Student: How does a binder cover a helical surface where leucines, an isoleucine and aromatic rings lie among charged and polar side chains? It has to bury the greasy parts without stranding polar groups away from water. The target is a DUF3791 domain-containing protein from Eubacteriales.

Its sequence is: MVERDKAVLNMQLTLIPILSKAWNKSYSELSDIFKEYDVLGYIDVCYENYNSTGNRGIIEDIQDYIEMQGGKLDE

The starting minibinder, 79 residues long, is: SKHLTNRERYAQYKRAKALGQVHLLEIPYEEISWDLFMRFVREAAAELGIPEADIFDSKNQDRITDKVAAKWAAWKAAQ

Computed backbone of the complex, before any changes:
């Protein structure tokens, strides 16, 4: 078992309800966003940076990542 | 350790993807799709007796993570 893989999975799981609440989106709506923009992959690449960052900073970074690709997360 | 702007983080992600390393874990991106991820999460919750409505409850996250990691490892070995 690669310990980083498990930590990344934990972070991916933890962020789903956090993003749902922050963006006021259902899990179904989040599913579409995660599929279109490869959010799971982005979290993996950013893991070490996110591991020392508070949730608000992580939420903002993922939002910026999506918006740089033309996505919109209007509330 | 260093201060990265959002553009620099995005560029770092794009470089990793272009080098054929979709993730730092050397797992191809298409093998970690949202649909596959959620299948493992739902199966893990079912095996642990966790109702679907409680999957993302913080009290369940450690147990679900452990189970998903095991299912992931088994899936990789079978490919």

Tutor: Every structure and outcome here is a computer prediction, with nothing measured. Each mutant is built on, and compared with, the best design so far, called the template.

Student: Binder L24, in a loop, grazes target D44. Binder W34, on helix 2, lies against target I16, S31, F34, K35 and L40 and hydrogen-bonds to S31. Does predicted binding rise after L24N and W34D?

Tutor: No, it falls. N24 has no steady contact, while D34 keeps only target F34 and K35, bonding to the latter's backbone, and the binder shifts. Replacing a large ring with a small charged group probably costs burial, though L24N may contribute.

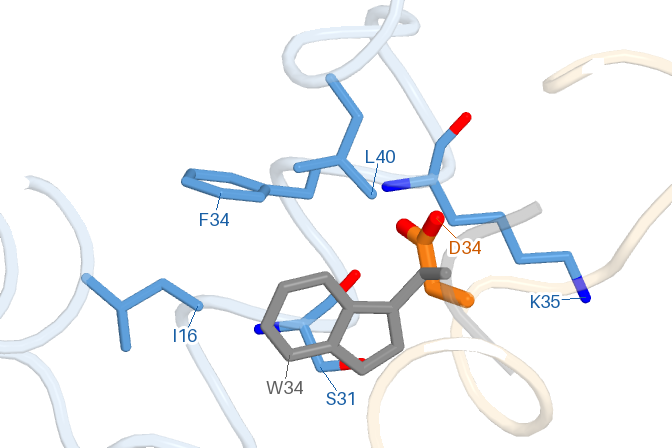
W34D beside target I16, S31, F34, K35 and L40, with the old side chain gray, the new one orange and target residues blue. In every panel, a dashed line is a polar contact in that particular model; the text counts only contacts that most of the models share.

Student: On binder helix 1, N6 hydrogen-bonds to target D64, and K17 brushes target D38. Do N6Y and K17L compromise binding?

Tutor: No, they bring a large predicted improvement, and this becomes the template. The binder repositions, with Y6 against target V45 and N49, while L17 has no stable partner. The new placement may fit better, but neither mutation can be credited alone.

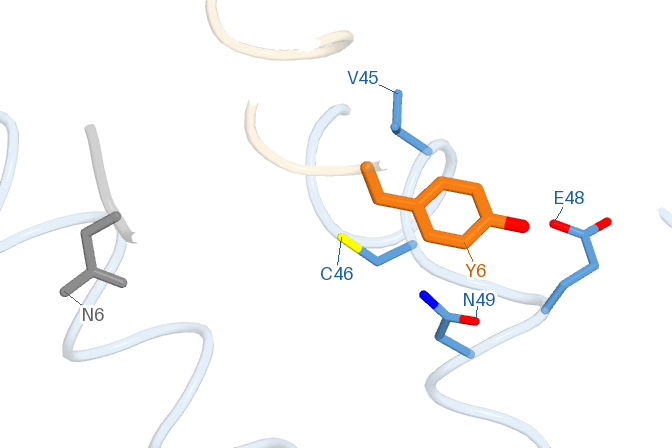
N6Y near target V45 and N49, with the old binder laid onto the new pose.

Student: Binder Y10 rests on target Y42, and binder loop residue I32 on target L9. Would Y10F and I32V make it bind any differently?

Tutor: Yes, more weakly, by prediction. F10 touches target Y42 and Y65, and V32 moves to target L40. The lost hydroxyl or the shorter loop side chain could matter, but the contacts don't settle it.

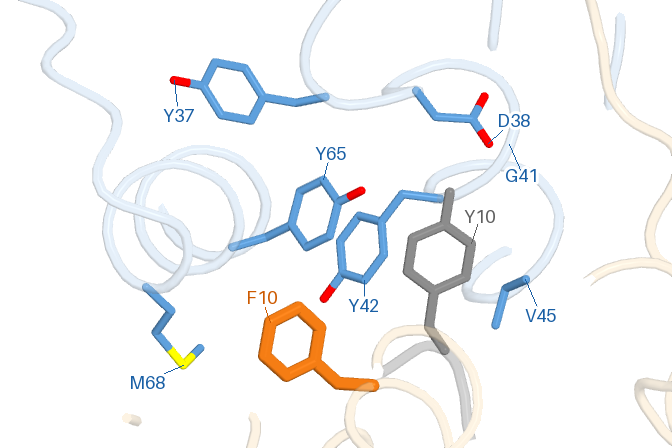
Y10F among target D38, Y42, V45 and Y65.

Student: Binder W34 still occupies its patch around target S31, and A69, on binder helix 3, meets target K6. Do W34N and A69Q count as stronger, weaker or unchanged?

Tutor: Much weaker in the prediction. No reliable binding arrangement emerges, so there are no new contacts to interpret. Losing the tryptophan's broad surface is a plausible cause, although A69Q is not excluded.

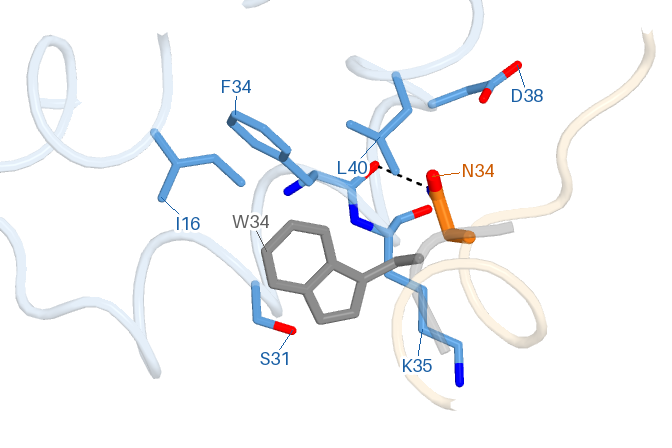
W34N with target I16, S31, F34, K35 and L40.

Student: Binder Y6 touches target V45 and N49, and Q61, on binder helix 3, touches target L13 and T14. Does binding go up with Y6N and Q61A?

Tutor: Yes, it is predicted to rise, and both mutations are kept. The restored N6 now hydrogen-bonds to target N49 and D61, while A61 only skims the surface. Binder K14 also gains a salt bridge to target D38. The small amide may suit this placement of helix 1, or trimming residue 61 may let the binder settle. Either way, the advantage over the start doesn't require Y6.

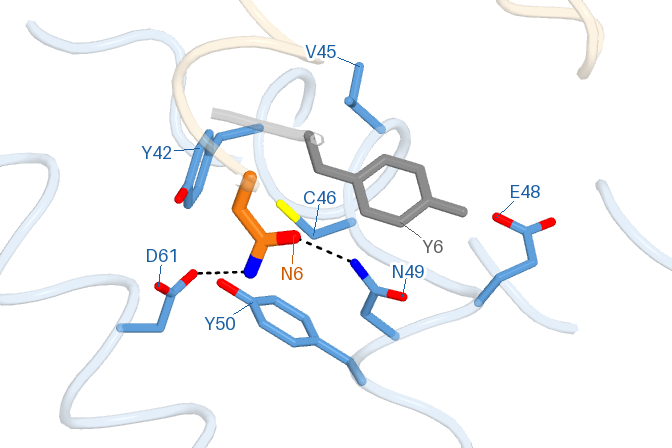
Y6N among target Y42, C46, N49 and D61.

Student: Binder R7 contacts target Y42, Y65 and M68. Binder Y10 hydrogen-bonds to target D38 and covers G41, Y42, V45 and Y65. Do R7K and Y10N hurt binding?

Tutor: Yes, modelled binding weakens. K7 merely grazes target N49, N10 sits against target V45 and C46, and binder N6 loses its bond to N49. Asparagine probably cannot replace a ring that both covers nonpolar surface and reaches a carboxylate, though both positions lose their old partners.

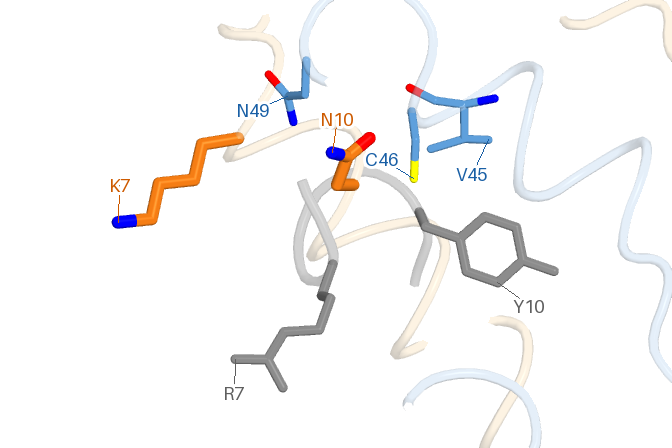
Y10N and R7K near target V45, C46 and N49, with the old binder laid onto the new pose.

Student: F37, on binder helix 2, nestles among target L9, Q12, L13 and L40, while binder D66 hardly reaches target K6. Would F37H and D66H alter binding?

Tutor: Yes, it is predicted to be far weaker. H37 retains only target L40, and H66 remains marginal. That points to position 37, where a smaller, polar ring seems a poor match for a leucine-rich patch.

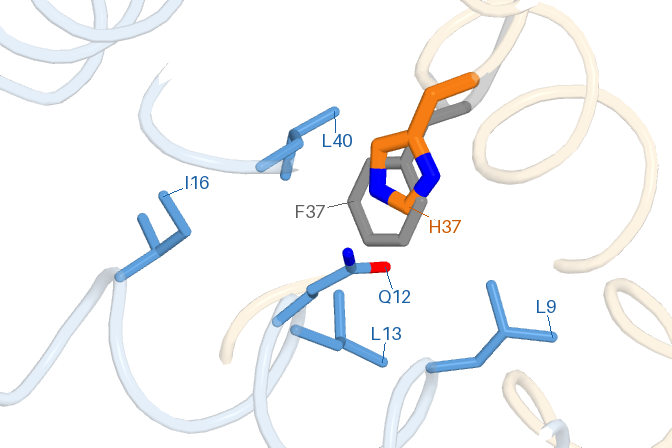
F37H among target L9, Q12, L13, I16 and L40.

Student: Binder N6 hydrogen-bonds to target N49 and D61, and binder D62 to target N10. Where do N6H and D62L belong: stronger, weaker or no change?

Tutor: Weaker, by a large computed margin. H6 lies against target D64, L62 loses its hydrogen bond, and the binder shifts, breaking the link from its Y10 to target D38. Histidine may not fit where the amide anchored helix 1, though the loss at 62 could add to that.

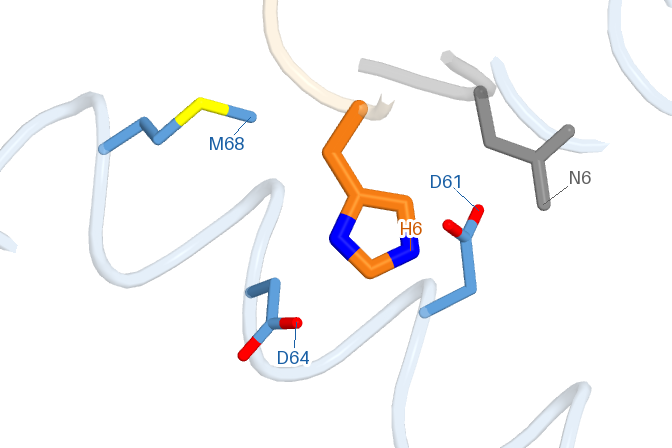
N6H near target D61, D64 and M68, with the old binder laid onto the new pose.

Student: With binder N6 bonded to target N49 and D61, and binder W34 to target S31, does binding increase after N6I and W34F?

Tutor: No, predicted binding drops. I6 ends up at target D64 as the binder moves, and the new phenylalanine touches target S31, F34 and L40. Neither side chain can hydrogen-bond, so either could be responsible.

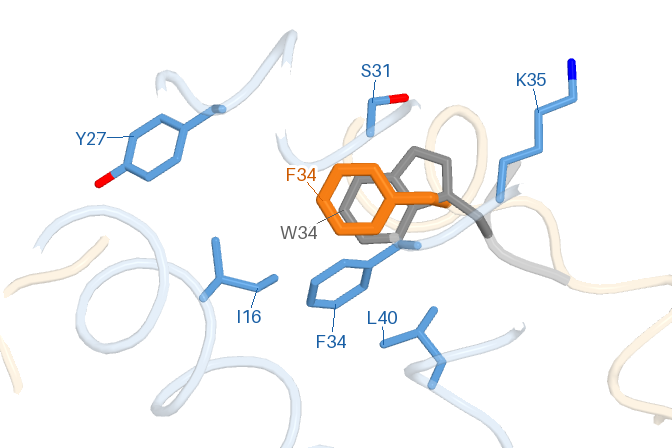
W34F beside target I16, S31, F34 and L40.

Student: Binder N6 has those same partners, and binder loop residue F56 covers target L13, I16, P17 and Y27. Do N6V and F56Q impair binding?

Tutor: Yes, severely, in the prediction. V6 sits by target D64 and Y65 in a shifted pose, and Q56 keeps only target P17 and Y27. The mutant probably pays both for lost hydrogen bonds and for lost hydrophobic cover.

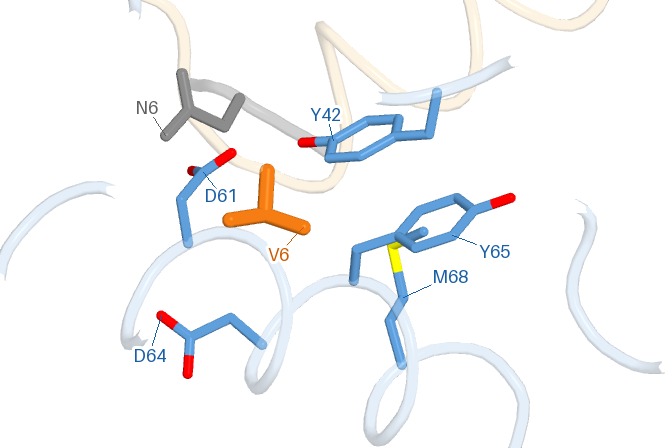
N6V near target D61, D64 and Y65, with the old binder laid onto the new pose.

Student: Binder W34 holds its patch and its bond to target S31, while binder K76 forms a salt bridge with target D5. Would W34F and K76R make a difference?

Tutor: Yes, binding is expected to be weaker. Phenylalanine touches the same residues as tryptophan but lacks the hydrogen bond, and R76 has no lasting contact. Packing alone may be insufficient at 34, although the missing salt bridge is another explanation.

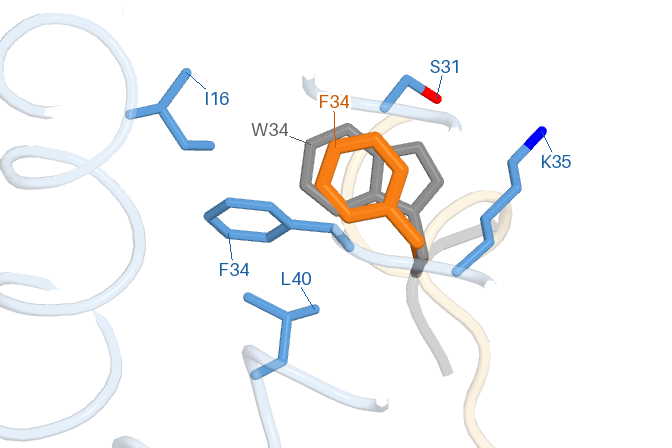
W34F with target I16, S31, F34, K35 and L40.

Student: Binder loop residue E31 sits near target D38, another negative charge, and binder W34 remains against target I16, S31, F34, K35 and L40. How would you sort E31P with W34H: stronger, weaker or unchanged?

Tutor: Stronger, as modelled, and this becomes the template. P31 rests on target G41 and D44. H34 touches just target S31 and K35 but preserves the S31 hydrogen bond. Proline plausibly removes repulsion and steadies the loop, while histidine takes over tryptophan's polar role.

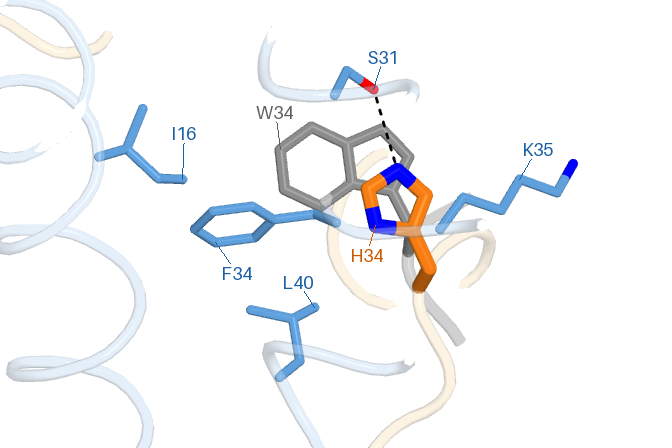
W34H beside target I16, S31, F34, K35 and L40.

Student: Binder A61 skims target N10, L13 and T14, and binder A69 meets target K6. Does binding rise after A61T and A69T?

Tutor: No, the prediction stays about flat, so the template stands. Both threonines keep much the same contacts as the alanines. There seems to be room for them, but little for their hydroxyls to gain.

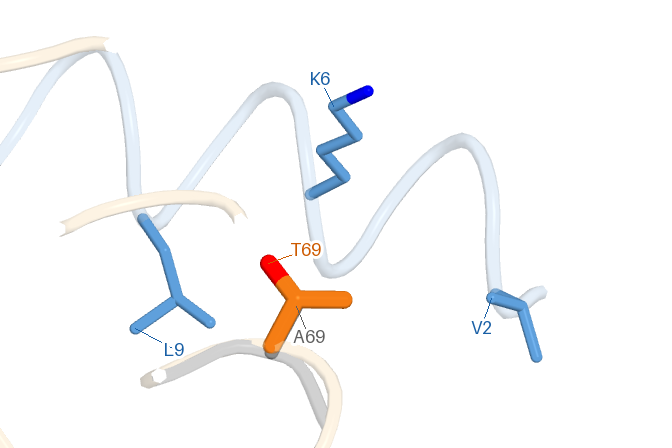
A69T near target V2, K6 and L9.

Student: Binder D62 now only brushes target N10, while binder T65 touches target K6 and hydrogen-bonds to N10. Do D62L and T65H compromise binding?

Tutor: No, predicted binding roughly matches the template, which stays. L62 has no steady partner. H65 bonds to the backbone of target K6 and touches L9, N10 and L13, but binder D66 loses its salt bridge to K6. Gains and losses may cancel.

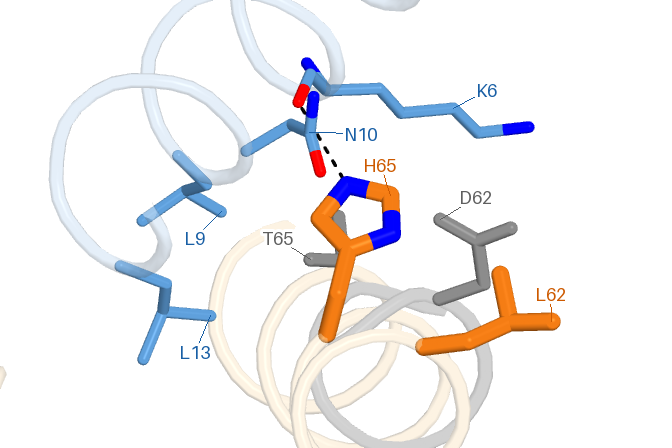
T65H and D62L beside target K6, L9, N10 and L13.

Student: Binder H34 contacts target S31 and K35, and binder S58, on helix 3, has no consistent contact. Would H34W and S58L change binding?

Tutor: No, the prediction is essentially the same, and neither is kept. W34 regains the broad patch while bonding to target S31, and L58 reaches target T14 and P17. Extra contact brings no evident benefit. This suggests that either ring serves at 34, and that E31P drove the earlier gain, though no mutant isolates it.

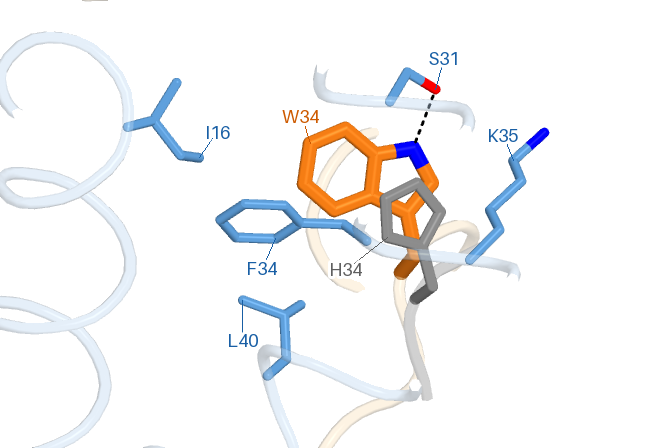
H34W among target I16, S31, F34, K35 and L40.

Student: Binder R7 leans on target M68, and binder A61 lightly touches target N10, L13 and T14. Is the mutant with R7K and A61I stronger, weaker or unchanged?

Tutor: About unchanged in predicted binding, so the template remains. K7 keeps target M68, and I61 meets target L13 as binder V41 loses it, perhaps an even trade. Lysine's acceptability here hints that Y10N was the costly partner earlier.

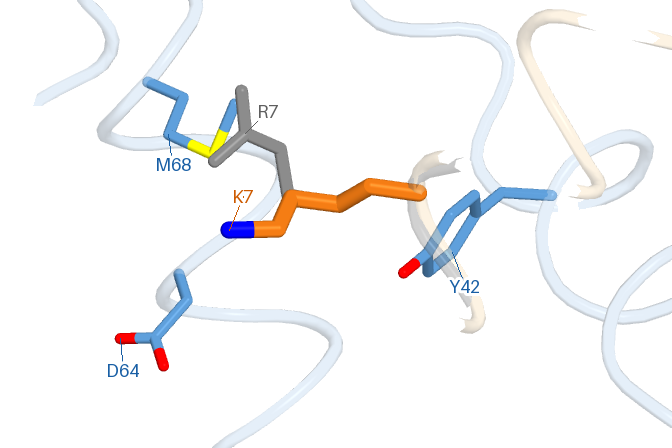
R7K near target Y42, D64 and M68.

Student: Binder P31 lies against target G41 and D44, and binder S58 still has no steady partner. Does binding improve with P31R and S58E?

Tutor: No, computed binding falls. R31 scarcely reaches those residues, and E58 finds no stable contact. A positive charge near target D38 and D44 might look attractive, but proline's compact, rigid shape probably matters more. An effect of S58E remains possible.

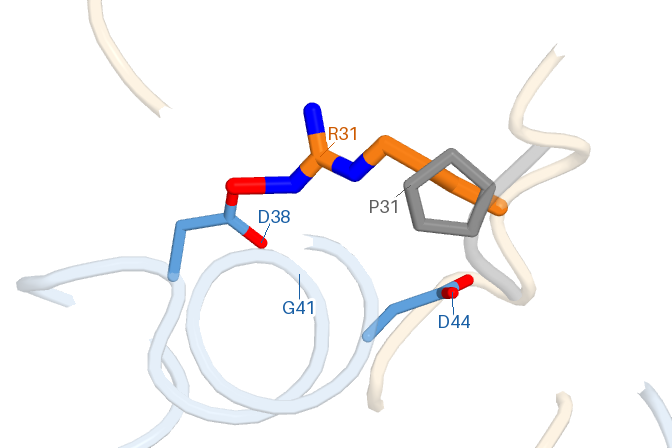
P31R beside target D38, G41 and D44.

Student: Which design ranks highest overall?

Tutor: The one carrying K17L, E31P, W34H and Q61A. It is predicted to bind far better than the start, with a confidently modelled interface.

Its sequence is: SKHLTNRERYAQYKRALALGQVHLLEIPYEPISHDLFMRFVREAAAELGIPEADIFDSKNADRITDKVAAKWAAWKAAQ

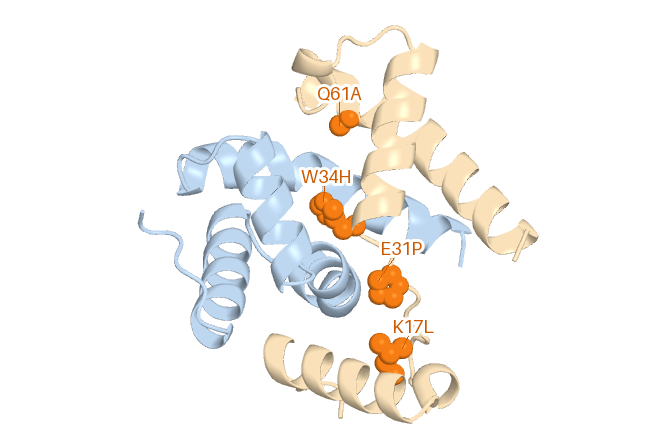
The whole final complex, with the target pale blue, the binder pale orange and side chains that differ from the start as orange spheres.

Student: What does this target want from a binder?

Tutor: Since the mutations come in pairs, preferences at single positions are inferences. The predictions favor hydrophobic rings at binder positions 37 and 56, covering the target surface around L9, L13 and I16. At binder position 34, they favor a ring that can hydrogen-bond to target S31, either histidine or tryptophan. On helix 1, they favor N6 bonding to target N49 and D61, and Y10 covering target Y42, V45 and Y65 while reaching D38. At binder position 31, proline fares better than glutamate or arginine.

Binder positions 61, 65 and 69 appear to tolerate some variation. The predictions argue against polar replacements at 37 and 56, small polar side chains at 10 and 34, and substitutions that give up the hydrogen bonds these well-placed side chains make at 6, 10 and 34.